Designing a minibinder against a ribosomal protein L7/L12 C-terminal domain-containing protein

Target sequence: MGKWFDQAREIERLQRENQRLLALVTQLKACLGEEGLGEEGLGEEVSNVDVFGVSAEERQLVAAGRKVEAIKAYRERTRTDLVTAKNAIDSIS

Starting binder, 92 residues: SSKIIEEVIILLVELGEDGSKDSVKKVIKKIKKSLKKLPEGSNESIVLELLLDDVKEIERKMDSSDSEEDKEEIKKYLKKIIKVAIDFLEDS

Structure prediction before any mutation:
Amino acid sequence: MGKWFDQAREIERLQRENQRLLALVTQLKACLGEEGLGEEGLGEEVSNVDVFGVSAEERQLVAAGRKVEAIKAYRERTRTDLVTAKNAIDSIS
Amino acid sequence: SSKIIEEVIILLVELGEDGSKDSVKKVIKKIKKSLKKLPEGSNESIVLELLLDDVKEIERKMDSSDSEEDKEEIKKYLKKIIKVAIDFLEDS
């Protein structure tokens, strides 16, 4: 299938669900930490989950202040639409 | 310059309002003309290239679309593209 509308929407849906689940885990982690049972390492491992699959090269571009180039690189690598690529790069900015 | 992106946003808004093939062609023409005048690799030219690819896909989808669901999907995506373009304008 060459229609990026359909693929991009499904990827975005799955990524949003992953973000919701990560937010829920973070909220649960805070509750456990408030009771003195939480662990800092657990929260850090969840926070490191890369739901968009942003590459090291793209992360380096963002760190260098070259966000537009990172968006271009992400889209060319993943063949997603502009909105999806922009959202992915915004998530690590 | 940011003036070029602003002009493209205006044409994108017009396209979103009327949904016409003439409007999408006007956006494509404006972007292509602007790219000829901009340095390759500049942030502005990269932004315009990114927008052009999406607008060309929208044109292709409009040419093949027969259902109201497809037309509504295109309209929803156009609104998202306009917001992205505005973000680029504000960052420049």

The site is mostly helical. The target offers hydrophobic surface at W4, F5, V68, I71, L82 and V83, with charged residues such as R9, K72, R75, D81 and K86 alongside, and the binder meets it with helices 3 and 4. All structures and binding effects here are computed, not measured. Each variant is built on the best design so far and compared with it.

1. With K21A, Y77F and V84T, computed binding goes down sharply, and the swaps are dropped. Binder Y77 had hydrogen-bonded to target D81 and the backbone of L82 and V83, while binder V84 lay against target L82, V83 and K86. Losing that hydroxyl or making position 84 more polar could matter, but the variant has no reliable placement to examine.

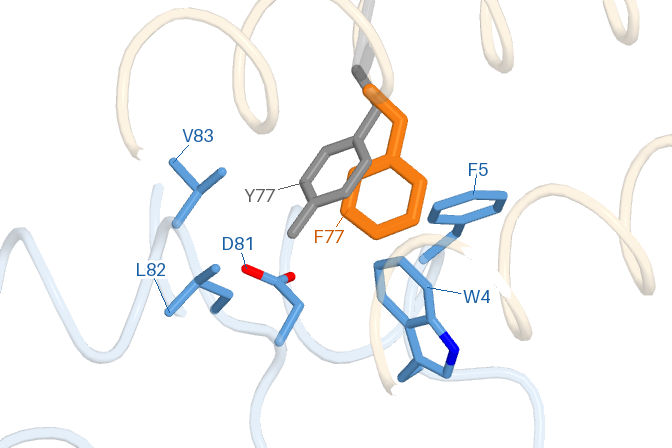
Y77F laid onto the earlier pose near target W4, F5, D81, L82 and V83, with the old side chain gray, the new one orange and target residues blue. Throughout, dashed lines are the polar contacts of just the one model drawn; only those that persist from model to model count as bonds in the text.

2. The pair I46M and L50M comes out ahead in the prediction and is carried forward. Both methionines keep the old contacts, with M46 adding target E69 and M50 adding target I71, although binder E49 loses its salt bridge to target K72. Long, flexible side chains may follow this surface better than branched ones, but neither swap can be credited separately.

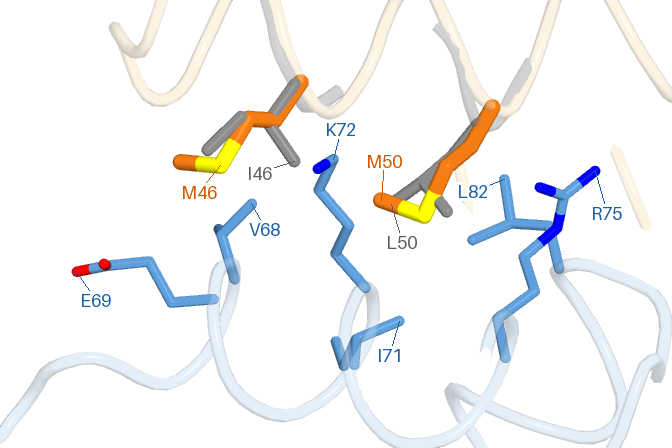
I46M and L50M with target V68, E69, I71, K72, R75 and L82.

3. Combining D53L, Y77L and F88N leaves predicted binding greatly reduced, and none is kept. The swaps remove an acid paired with target R75, a ring against target F5, D81 and V83, and another against target V68, I71, L82 and K86. No dependable complex emerges, so the costliest loss is unknown.

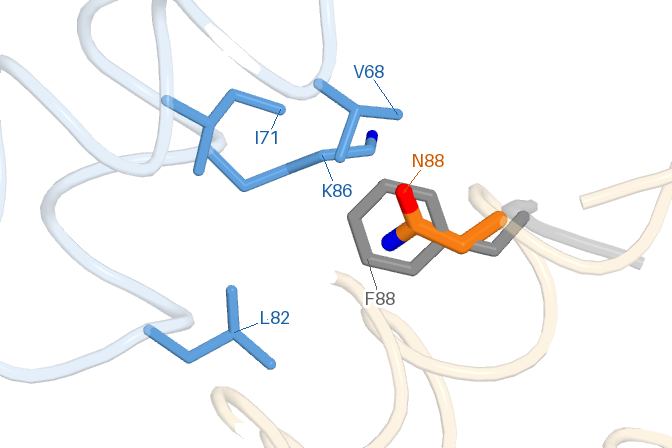
F88N laid onto the earlier pose beside target V68, I71, L82 and K86.

4. A variant with K61M, I81Y and D87E is predicted to bind worse and is set aside. Binder M61 reaches target W4, and binder Y81 meets target L82 and V83, but E87 gives up the salt bridge D87 made with target K86. The binder shifts, taking its Y77 and K80 off target V83. The new contacts apparently do not repay the disturbance.

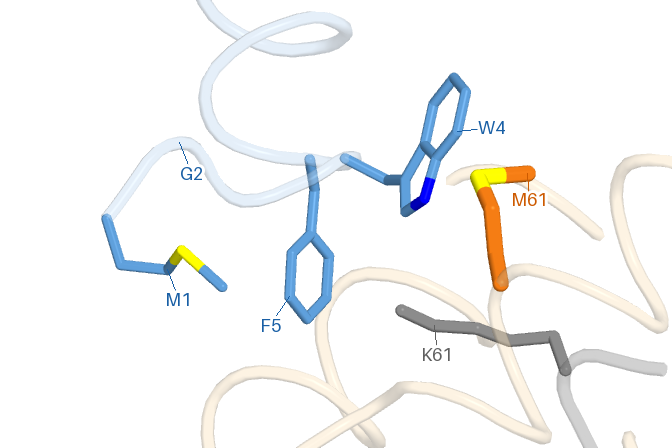
K61M with target M1, G2, W4 and F5.

5. After E57A, E73A and K80R, predicted binding is essentially unchanged, so the best design so far stands. Binder A57 still touches target W4, while A73 loses the salt bridge to target R9, suggesting that this bridge is dispensable. Binder R80 pairs with target E12 as the lysine did, but sits near the like charge of target R16.

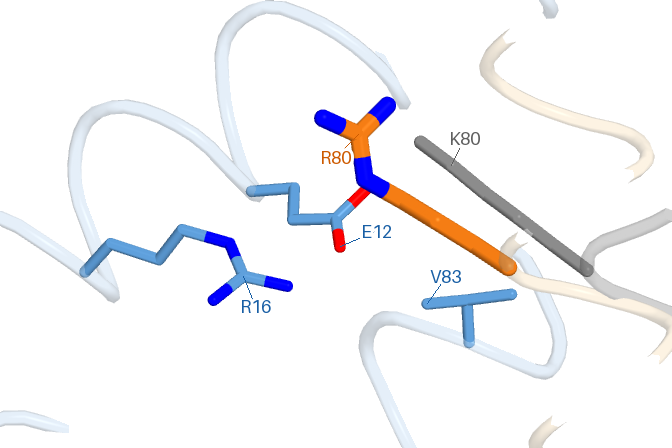
K80R with target E12, R16 and V83.

6. Swapping in E57F, I58A and V84F leaves computed binding about level, and they are not retained. In a shifted pose, binder F57 trades target W4 for F5, and F84 trades target V83 for I71. Binder E49 regains target K72, but M46 slips off that lysine and M50 off target R75. Gains and losses may simply cancel.

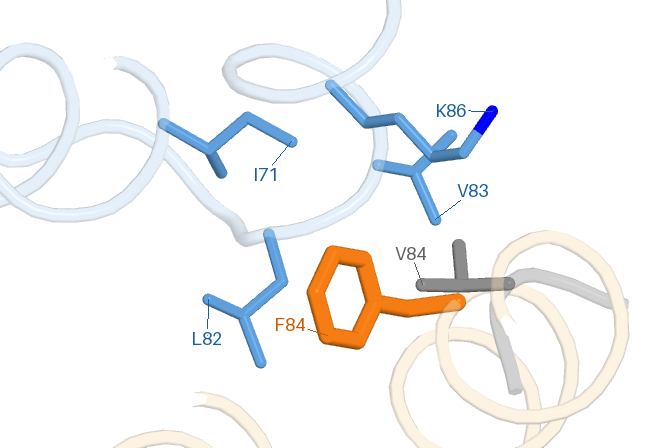
V84F with target I71, L82, V83 and K86.

7. E73A with Y77F comes out about even in the prediction and is not adopted. The bridge to target R9 goes again, as does the hydrogen bond to target D81, yet the F77 ring holds target F5, D81 and V83 and adds W4. The hydroxyl looks optional here, so its loss alone is an unlikely explanation for variant 1.

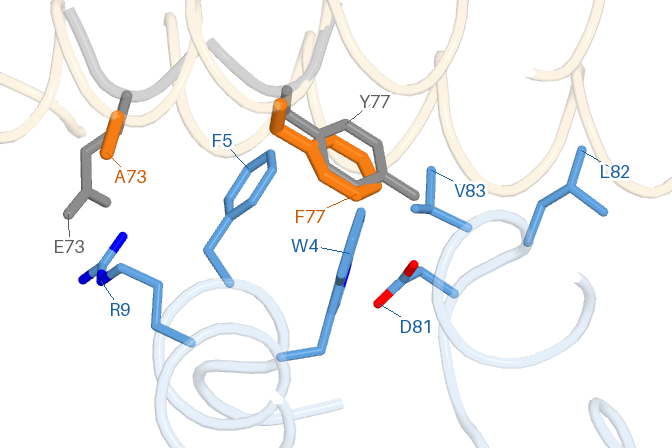
Y77F and E73A with target W4, F5, R9, D81, L82 and V83.

8. On its own, F88L is expected to enhance affinity, and it joins the best design so far. Leucine keeps target I71 and K86 but lets go of V68 and L82. Elsewhere, binder I58 meets target W4, I74 meets target F5, and the M50 backbone hydrogen-bonds to target R75, though binder D53 loses its bridge to that arginine. A smaller, still hydrophobic side chain may let the helices settle more comfortably.

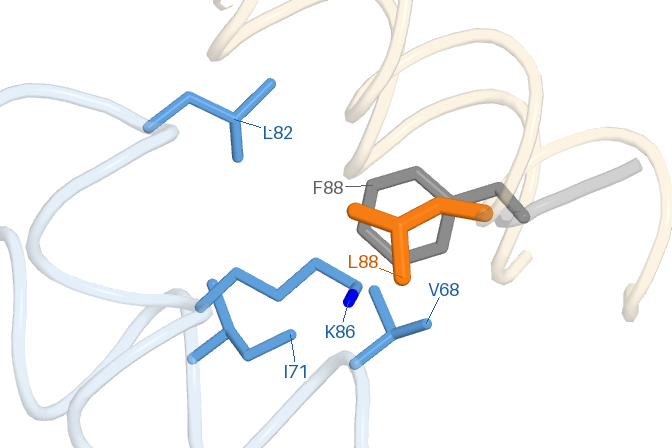
F88L with target V68, I71, L82 and K86.

9. With E57Y, predicted binding is much the same, and the glutamate stays. Tyrosine keeps target G2 and W4, adds F5 and hydrogen-bonds to the G2 backbone. However, binder I58 and Y77 lose target W4, so the ring seems to redistribute contact more than improve it.

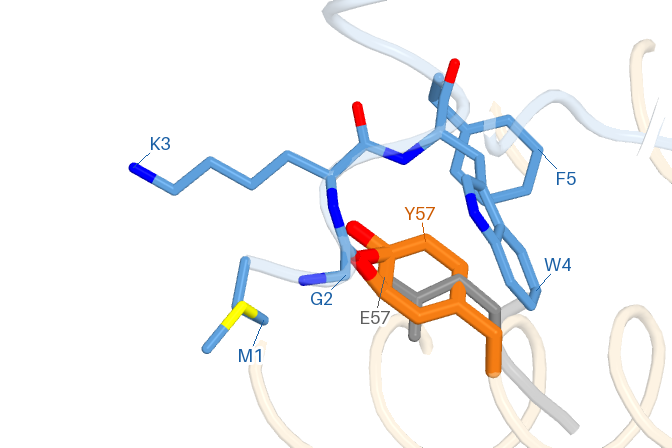
E57Y with target M1, G2, K3, W4 and F5.

10. K61M together with Y77F comes out behind in the prediction, and both are discarded. Methionine stays against target F5 but cannot make the salt bridge K61 now has with target D6. Binder F77 loses the hydrogen bond to target D81, along with contact to W4, A8 and V83. Since Y77F was tolerated in variant 7 and K61M also appeared in variant 4, suspicion falls on the lost lysine, without proof.

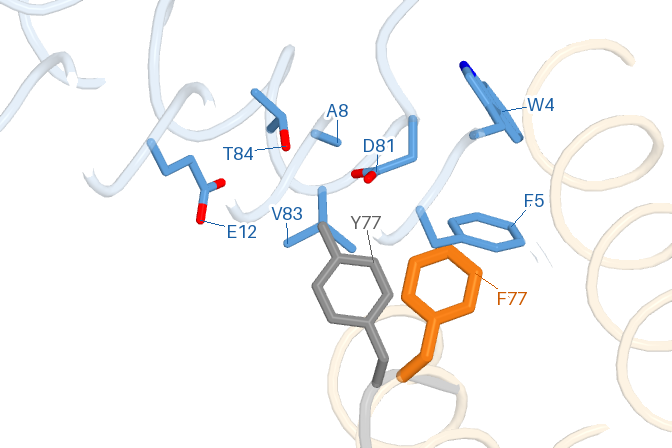
Y77F with target W4, F5, A8, D81 and V83.

11. For Y77M, V84I and L88W, computed binding goes down steeply, and the set is rejected. Position 77 loses the ring that spanned target W4, F5, A8, D81 and V83, while positions 84 and 88 both grow beside target K86. Crowding is plausible, but the model cannot place this binder with any certainty.

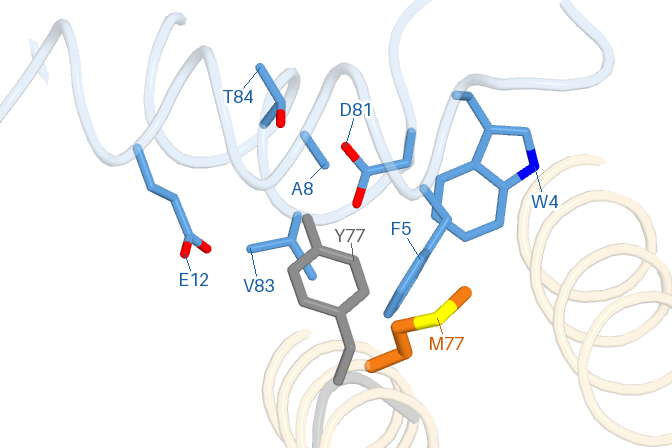
Y77M laid onto the earlier pose near target W4, F5, A8, D81 and V83.

12. The single swap D54Y is predicted to bind far worse and is left behind. The aspartate lay against target W4 and D81, bridged to R75 and hydrogen-bonded to the L82 backbone. With tyrosine, no convincing arrangement is found. A bulky ring probably does not fit this close, polar spot.

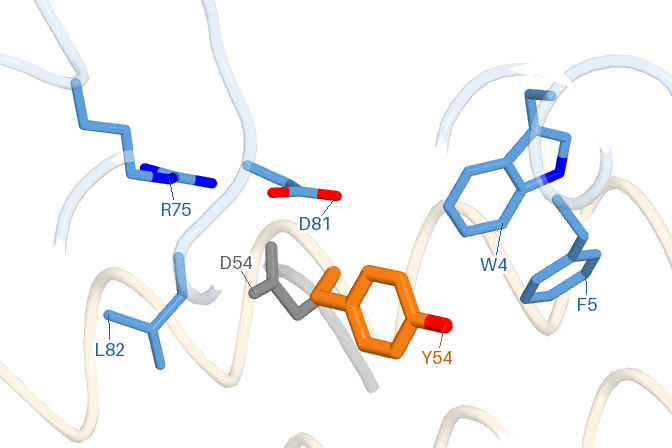
D54Y with target W4, F5, R75, D81 and L82.

13. Pairing D54V with Y77N is expected to reduce affinity greatly, and neither goes forward. Valine cannot reproduce the polar bonds to target R75 and L82, and asparagine offers little of the ring's surface to target F5 and V83. The complex is too uncertain to separate these effects.

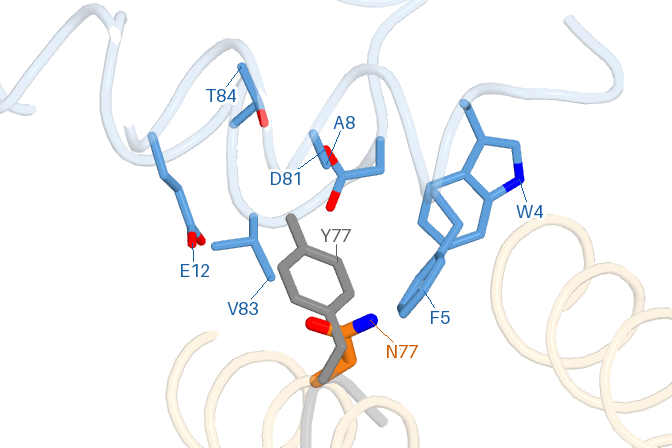
Y77N laid onto the earlier pose near target W4, F5, A8, D81 and V83.

14. With V47L, D54S and I74V, predicted binding hardly moves, and the best design so far remains. Binder L47 only grazes target V68, V74 leaves target F5, and S54 merely brushes target L82. Binder D53 now bridges to target R75, perhaps standing in for D54. Charge at 54 thus seems replaceable, which points to size or shape as the trouble with tyrosine.

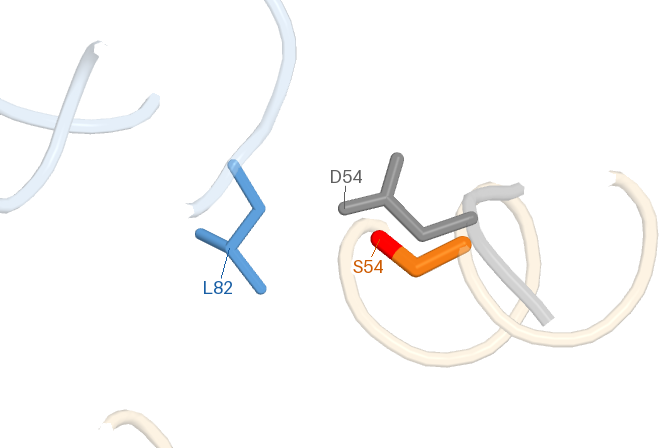
D54S beside target L82, with the old binder laid onto the new pose.

15. The combination of I58Y, Y77F and L88F comes out behind in the prediction and is not kept. Binder F88 regains target L82, but the pose shifts, and neither Y58 nor F77 holds a lasting contact. Binder M46 and M50 also lose target K72 and R75, respectively. Extra bulk at 58 and 88 may unseat the helices, consistent with variant 8.

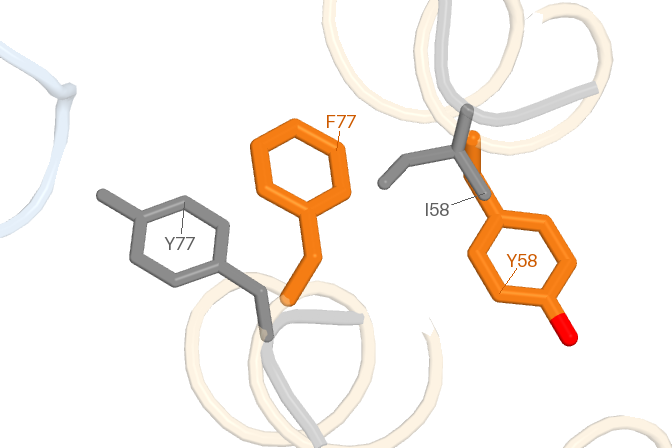
Y77F and I58Y, with the old binder laid onto the new pose and no target residue near enough to draw.

16. With D53E, E73S and Y77F, predicted binding is improved, and all are kept. The longer E53 forms a salt bridge with target R75, which D53 had only skimmed. Binder S73 gives up the bridge to target R9, and F77 rests against target F5, A8 and D81 without the hydrogen bond. Similar changes at 73 and 77 were neutral in variant 7, making E53 a plausible contributor, though it was never tested alone.

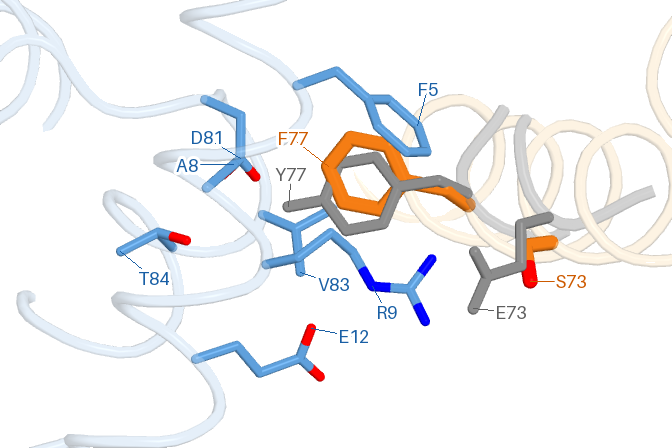
Y77F and E73S with target F5, A8, R9, D81 and V83.

The best design overall carries I46M, L50M, D53E, E73S, Y77F and F88L. It has a confidently modelled interface and is predicted to bind far better than the start.

Final sequence: SSKIIEEVIILLVELGEDGSKDSVKKVIKKIKKSLKKLPEGSNESMVLEMLLEDVKEIERKMDSSDSEEDKESIKKFLKKIIKVAIDLLEDS

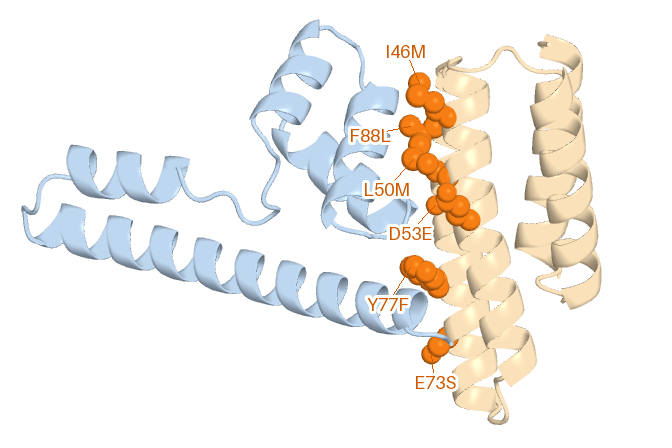
The final complex, with the target pale blue, the binder pale orange and the side chains that differ from the start as orange spheres.

Against this target, the predictions favor flexible hydrophobic side chains at binder 46 and 50, covering target V68, I71, K72 and L82, and leucine over phenylalanine at 88, beside target I71 and K86. Binder V84 sits over target L82 and V83, with phenylalanine tolerated. Position 77 seems to need an aromatic ring against target F5 and D81, with the hydroxyl optional. Every nonaromatic replacement there fared badly, though always alongside other swaps.

Among polar contacts, the predictions favor an acid within reach of target R75, as binder E53 and D54 provide, and keeping binder K61 near target D6. The bridge from position 73 to target R9 appears expendable. Position 54 is best kept small and polar, with tyrosine the clearest thing to avoid, and large rings added at 57, 58 or 81 brought no predicted gain in the variants tried.